The target is a nuclease from Prevotellaceae.

Target sequence: MARLSNNTNIPTAVSNLRLCSALRNCGRIGVQRAMVISIDEKLYVYDDATLGYSDWTNIVPPNISETFCADNPNKTEIVLLPLDNRIITGPKVKQGGVCDCALLTVNELSLIEFKTNAKTESDKTLEQRCREALSQILNTINGIIKPKCNQQRIDIERKVDIDAYIVFDNELNVTGIKGHIPSNCYGRFRGK

Starting minibinder sequence: MVLFIVSSGGISVSPPEERPEPGTVVIYDLGLTEEQREALERFAREAAREHGVKRAEVIPLRR

Modelled complex:
Amino acid sequence: MARLSNNTNIPTAVSNLRLCSALRNCGRIGVQRAMVISIDEKLYVYDDATLGYSDWTNIVPPNISETFCADNPNKTEIVLLPLDNRIITGPKVKQGGVCDCALLTVNELSLIEFKTNAKTESDKTLEQRCREALSQILNTINGIIKPKCNQQRIDIERKVDIDAYIVFDNELNVTGIKGHIPSNCYGRFRGK
Amino acid sequence: MVLFIVSSGGISVSPPEERPEPGTVVIYDLGLTEEQREALERFAREAAREHGVKRAEVIPLRR
Repeated sequence: MARLSNNTNIPTAVSNLRLCSALRNCGRIGVQRAMVISIDEKLYVYDDATLGYSDWTNIVPPNISETFCADNPNKTEIVLLPLDNRIITGPKVKQGGVCDCALLTVNELSLIEFKTNAKTESDKTLEQRCREALSQILNTINGIIKPKCNQQRIDIERKVDIDAYIVFDNELNVTGIKGHIPSNCYGRFRGK
Repeated sequence: MVLFIVSSGGISVSPPEERPEPGTVVIYDLGLTEEQREALERFAREAAREHGVKRAEVIPLRR
């Protein structure tokens, strides 16, 4: 089941970039209906196989090794933007690839690409996985979000710091740590 | 843009205290083998050259 945001309160971070307008024609679900908002101190972001797009939780998930943990010590309002398969689904719009999701605050836009493909990790090099992820991230920024925000007269590079995260499950054998429970990878939101 | 490469290799990651300058690639060393580290460093140099990234940094495992 898809989680819909409270549509009566558009976060300042979203309105500052005019994202609802900028991305309105990228798919069937617009930003206003697709975004999820939280002030929780810890948020665990993941690709949800049942939903088919990115989601998050404030409860430590059972499969923590496939999540990205956002550390939010100042309880800043964070917006999850599920991009691939949710906000950006148009065949022409998604040409060149779309990263999985983004986290947005008034100061930061963080793009996240998960490369937790257990089926093919032995056949692909880490370099190849990272190269593919970066290509999707760059197309999302430079091919989709930036041009569409420019059409709304917003230069996102002047409004927010842009960061990107390539997240993969380290299933490459770490023999000295066999049996160790994997912990989270963390992104930290700076409360400036 | 700062590009972070992270893995779910079992250790809490603390981001750098200061945001790296735009164009930096940051690799979190979360128990990587020498071969894995070298592969990620090769990727970071390639990304630096192709996308105007000035440098790549490896952040060592925190104790």

All structures and changes in binding described here were predicted by computation, and none was confirmed by measurement.

The first mutant was Gly9Arg+Leu30Asp, in the binder's loops. Gly9 had only grazed the target's Asn170, and Leu30 had made no lasting contact. Grafting the pair onto the starting design improved its predicted grip. Arg9 hydrogen-bonded to the target's Ser65 and formed salt bridges with Asp169 and Glu171, while Asp30 hydrogen-bonded to the target's Asn170 and Tyr186. Arginine plausibly suited this acidic loop, although neither mutation could be credited alone. This mutant became the working design.

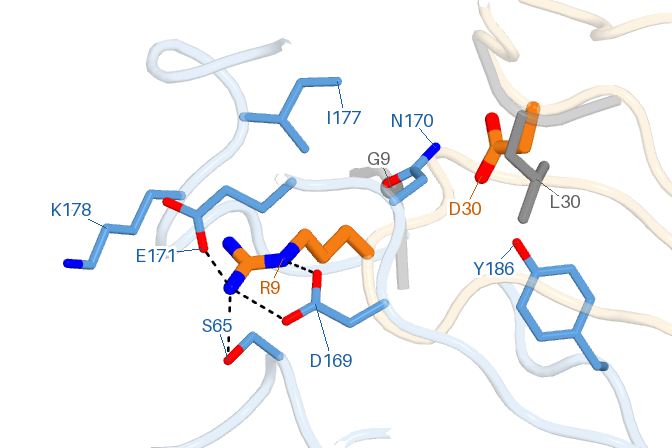
Gly9Arg+Leu30Asp near the target's Ser65, Asp169, Asn170, Glu171 and Tyr186, with old side chains gray, new ones orange and target residues blue. Throughout, dashed lines are the polar contacts of just the one model drawn; the text counts only contacts that most of the models share.

Asp30Gln replaced the aspartate that had just bonded to the target's Asn170 and Tyr186. It rendered the binder stickier in the prediction. Gln30 merely brushed those residues, but the binder's Ser7 gained a hydrogen bond to the backbone of the target's Asn170. Shedding a negative charge near the acidic loop may have helped. The working design now carried Arg9 and Gln30.

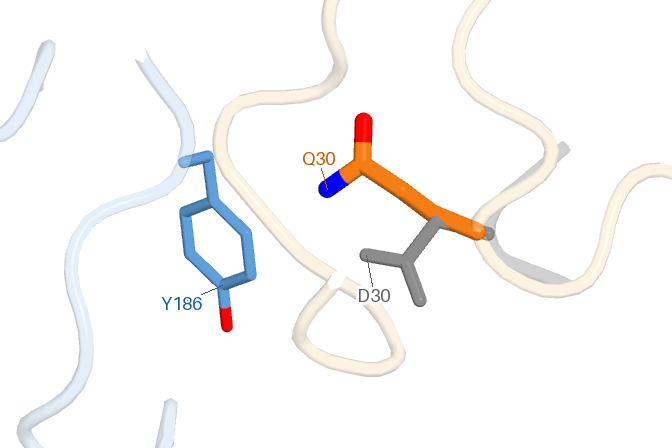
Asp30Gln beside the target's Tyr186.

In Ser8Ala+Ser14Arg, both mutations fell in a binder loop. Ser8 had hydrogen-bonded to the target's backbone at Ser65 and Phe168, whereas Ser14 had no regular partner. In terms of predicted binding, the pair was a large step backward. The binder shifted, Ala8 only skimmed the target's Phe168 and Asn170, and Arg14 found no partner. The missing hydroxyl was a likely cause, though it was not tested separately.

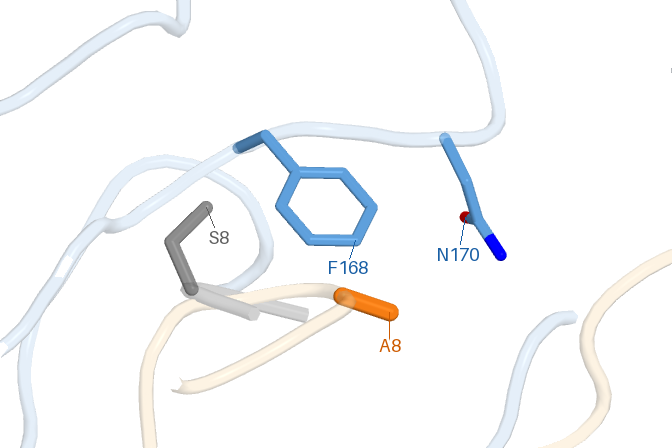
Ser8Ala near the target's Phe168 and Asn170, with the old binder laid onto the new pose.

Glu46Asp shortened a side chain on the binder's helix that had formed a salt bridge with the target's Arg131. The computed verdict was that it mattered little. Asp46 kept the bridge, although it lay near the like charge of the target's Glu127. Either acid apparently served, and Glu46 was retained.

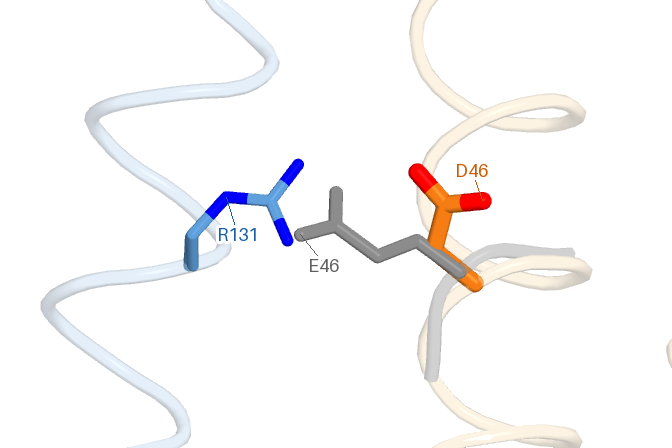
Glu46Asp beside the target's Arg131.

Val6Glu+Ile11Met came next. Val6, on the binder's first strand, had rested against the target's Phe68 and Val167 and paired through its backbone with Ile166 and Phe168. Ile11, in a loop, had no steady contact. Adding the pair loosened the working design's predicted grip. Glu6 kept the backbone bonds but lost the target's Val167, and Met11 grazed the target's Asn184. A charge among nonpolar neighbors was a plausible, though unisolated, cause.

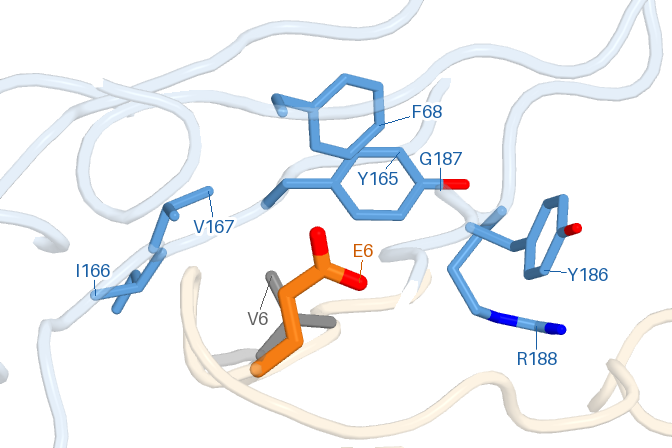
Val6Glu near the target's Phe68, Ile166 and Val167.

Val2Ala altered a strand residue of the binder whose backbone had paired with the target's Ile162 and Ala164. The modelled binder became far less sticky. Ala2 kept the bond to Ala164 but exchanged Ile162 for the target's Asp163. Valine favors an extended strand more than alanine does, so its side chain may have helped by holding the backbone in shape.

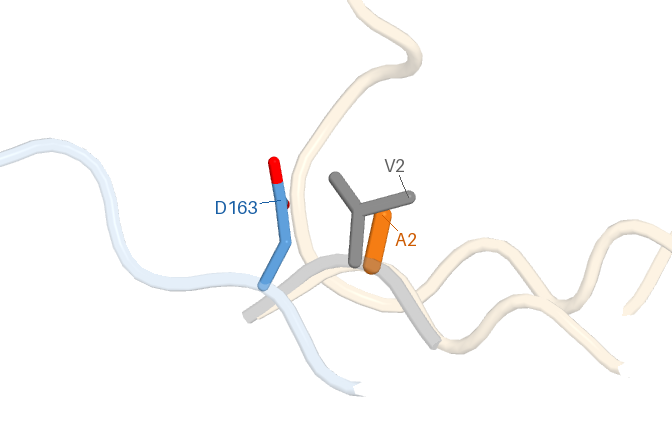
Val2Ala beside the target's Asp163.

Ser7Val lay at the end of the same binder strand, where serine had touched the target's Phe168 and hydrogen-bonded to Asn170. For computed binding, this was a major setback. The binder moved, and Val7 leaned on the target's Asn170 and Leu172 without those hydrogen bonds. Nonpolar contact was apparently a poor substitute for a well-placed hydroxyl.

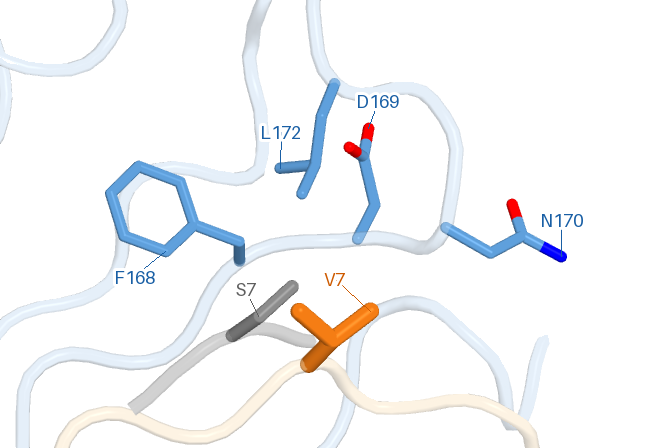
Ser7Val among the target's Phe168, Asp169, Asn170 and Leu172.

Leu3Tyr changed a binder strand residue that had nestled against the target's Leu134, Ala164 and Ile166. The prediction judged it highly detrimental. The mutant could not be placed reliably on the target, so its contacts were unknown. A rigid ring with a polar tip was probably ill suited to this nonpolar space between helix and strand.

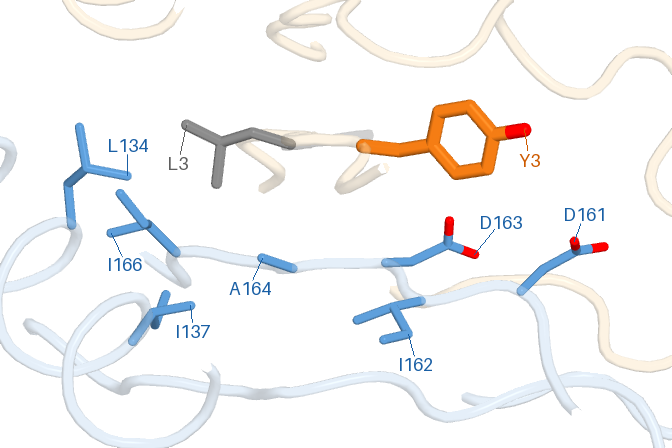
Leu3Tyr with the target's Leu134, Ala164 and Ile166.

Tyr28Trp enlarged a residue on the binder's second strand that had only brushed the target's Tyr186. Introducing it weakened the working design's modelled hold. Trp28 touched Tyr186 just as lightly, and the contacts offered no clear explanation for the loss.

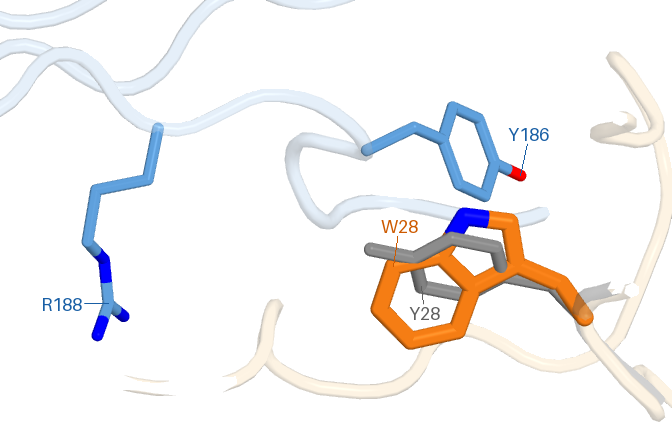
Tyr28Trp near the target's Tyr186 and Arg188.

Tyr28Val replaced the same lightly engaged tyrosine with a small, branched residue. It left the binder about as sticky as before in the prediction. Val28 settled against the target's Tyr186, which suggested that this position did not need an aromatic ring. The working design kept Tyr28.

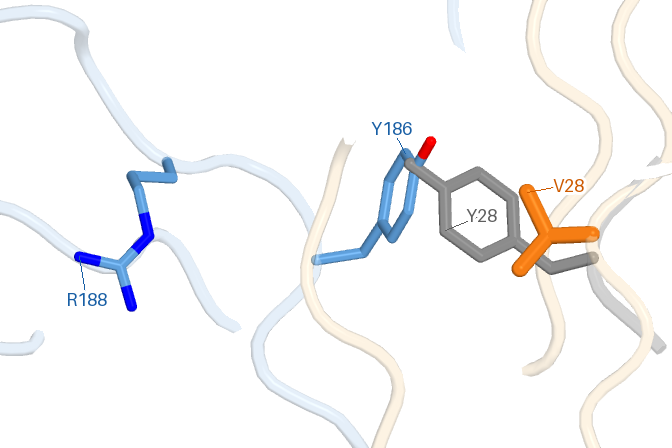
Tyr28Val near the target's Tyr186 and Arg188.

Arg9His returned to the binder's loop arginine, which in the working design touched the target's Ser65 and Glu171 and formed a salt bridge with Asp169. In terms of expected binding, it was neither a clear gain nor a loss. His9 kept the same neighbors and hydrogen-bonded to Asp169. A hydrogen-bond donor seemed sufficient without a full positive charge, and Arg9 stayed.

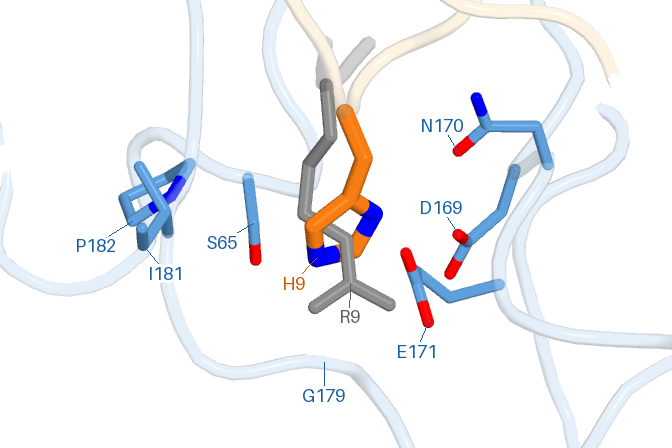
Arg9His beside the target's Ser65, Asp169 and Glu171.

Ser14Arg+Lys54Pro changed two binder loop residues, neither of which had been in steady contact with the target. The computed verdict was strongly unfavorable. Neither new residue engaged the target, yet contacts with its Ser65, Leu126 and Asn170 backbone were lost elsewhere. Proline may have strained the binder's fold, but Ser14Arg had now appeared in two poor mutants and could also have been responsible.

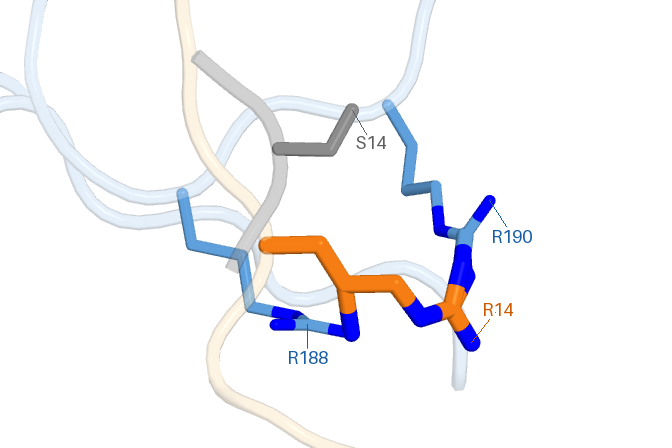
Ser14Arg near the target's Arg188 and Arg190.

Phe43His+Ala47Leu lay on the binder's helix. Phe43 had fitted against the target's Cys130, Arg131, Leu134 and Ile166, while Ala47 had just reached Leu134. Grafting on the pair greatly loosened the predicted grip. The binder shifted, leaving His43 against the target's Glu127, and Leu47 took over the phenylalanine's partners except Ile166. The polarity of histidine, the bulk of leucine, or both may have disturbed the fit.

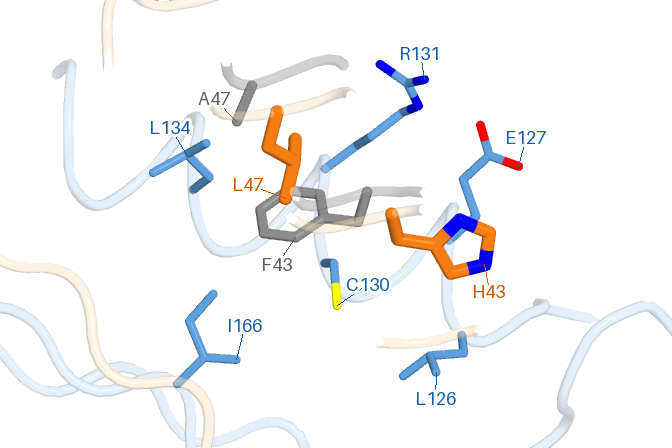
Phe43His+Ala47Leu facing the target's Glu127, Cys130, Arg131, Leu134 and Ile166.

Ile11Met+Arg19Glu combined two binder loop mutations. Ile11 had no regular partner, but Arg19 had formed salt bridges with the target's Asp161 and Asp163 and hydrogen-bonded to the backbone of Ile162. The pair made the modelled binder much less sticky. Neither new residue held a contact, and the binder's Val2 lost its pairing with the target's Ile162. Repulsion between glutamate and the aspartates was a likely reason, though a contribution from Met11 could not be excluded.

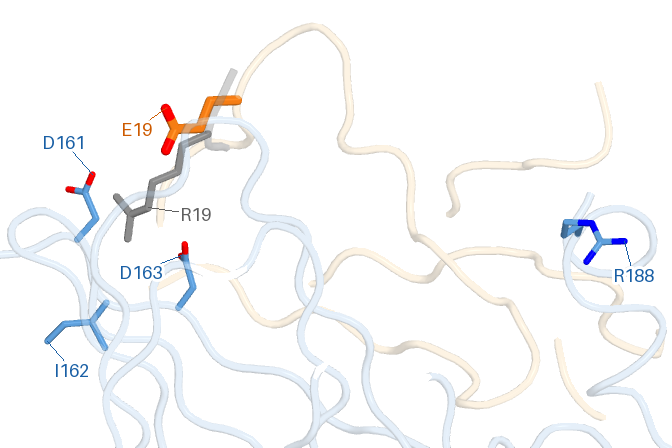
Arg19Glu near the target's Asp161, Ile162 and Asp163.

Arg19Leu, on its own, put an uncharged residue in place of the arginine bridging those target aspartates. This was a step backward in predicted binding. Leu19 still touched the target's Asp161 but made no salt bridges or hydrogen bond. The loss was smaller than in the glutamate mutant, consistent with a site that preferred positive charge and tolerated negative charge least.

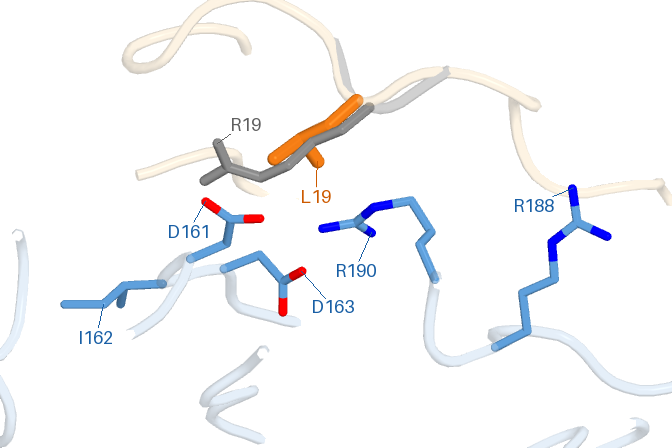
Arg19Leu near the target's Asp161, Ile162 and Asp163.

Phe4Ile removed a ring from the binder's first strand. Phe4 had lain against the target's Asp163 and Tyr165, with its backbone bonded to Ala164 and Ile166. The calculation found the mutation very harmful. The binder changed position, and Ile4 met the target's Gly187, Arg188 and Phe189 without the former backbone pairing. Since isoleucine suits strands well, the missing aromatic surface seemed the likelier cause.

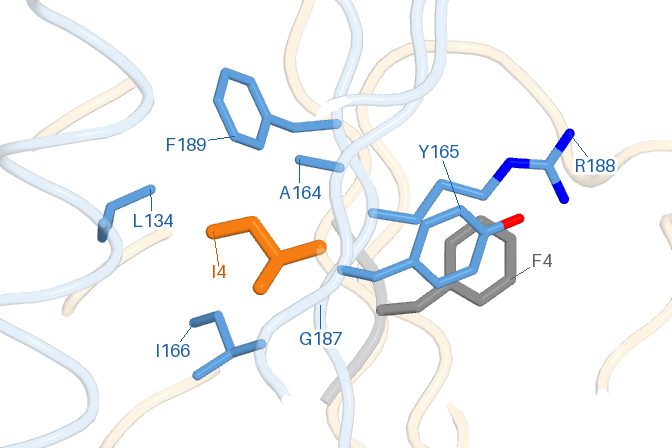
Phe4Ile with the target's Tyr165, Gly187, Arg188 and Phe189.

Leu3Glu+Gly10Arg replaced the binder leucine seated on the target's Leu134, Ala164 and Ile166, along with a loop glycine that had skimmed the target's Asn170, Ile181 and Tyr186. Together they sharply reduced the working design's expected grip. No trustworthy bound arrangement emerged. Burying a charge at position 3 would probably be costly, in keeping with the tyrosine result, but Arg10 might also have crowded its loop.

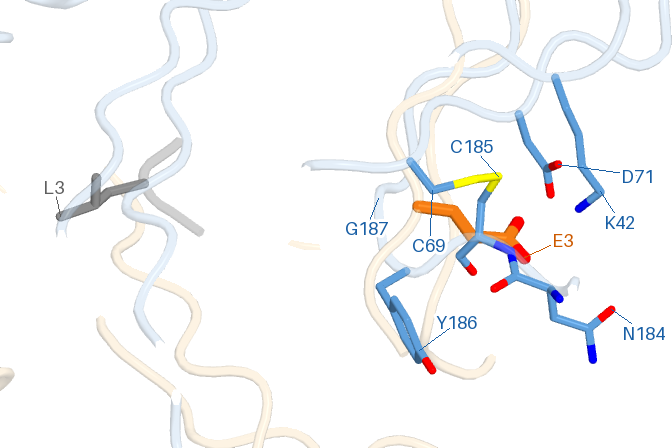
Leu3Glu with the target's Cys69, Asp71, Asn184 and Tyr186, the mutant laid onto the earlier design's pose.

Phe43Tyr added a hydroxyl to the binder's helix phenylalanine, which had contacted the target's Cys130, Arg131, Leu134 and Ile166. It rendered the binder far less sticky in the prediction. Tyr43 stayed against the target's helix but lost Ile166. As with histidine here, a polar group appeared unwelcome in this largely nonpolar site.

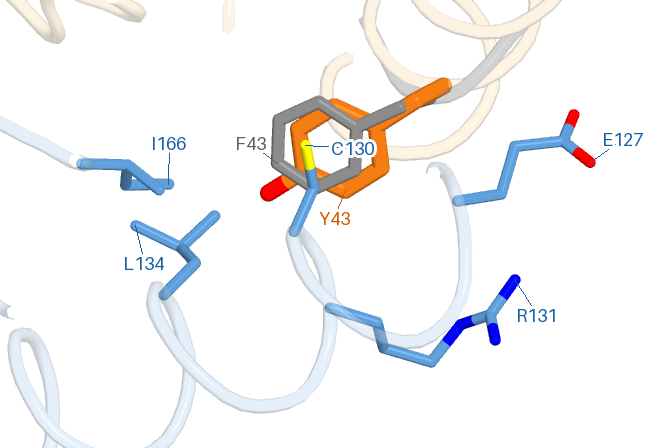
Phe43Tyr facing the target's Cys130, Arg131, Leu134 and Ile166.

The best design overall was therefore the second mutant, which differed from the start by Gly9Arg+Leu30Gln. It was predicted to bind far better than the starting design, with a confidently modelled interface.

Final sequence: MVLFIVSSRGISVSPPEERPEPGTVVIYDQGLTEEQREALERFAREAAREHGVKRAEVIPLRR

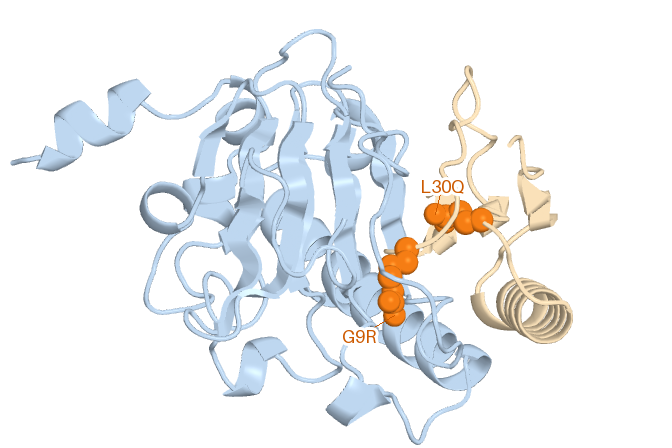
The whole final complex, with the target pale blue, the binder pale orange and the side chains that differ from the start as orange spheres.

The predictions favored a binder that paired its first strand with the target's strand from Ile162 to Phe168. Along it, the binder did best with strand-forming valine at position 2, leucine at 3, an aromatic ring at 4 and nonpolar valine at 6. The binder's helix covered the neighboring target helix, with Phe43 reaching Leu134 and Ile166 and either acid at 46 meeting Arg131.

Polar contacts held both ends of the paired strand. At one end, the predictions favored the binder's Arg19 against the target's Asp161 and Asp163. At the other, they favored small hydroxyl side chains at binder position 7 and probably 8, arginine or histidine at 9 facing the target's Asp169, and neutral glutamine over aspartate at 30. They argued against polar or charged groups at binder positions 3 and 43, shrinking residues 2 or 4, removing the positive charge at 19, and placing tryptophan at 28.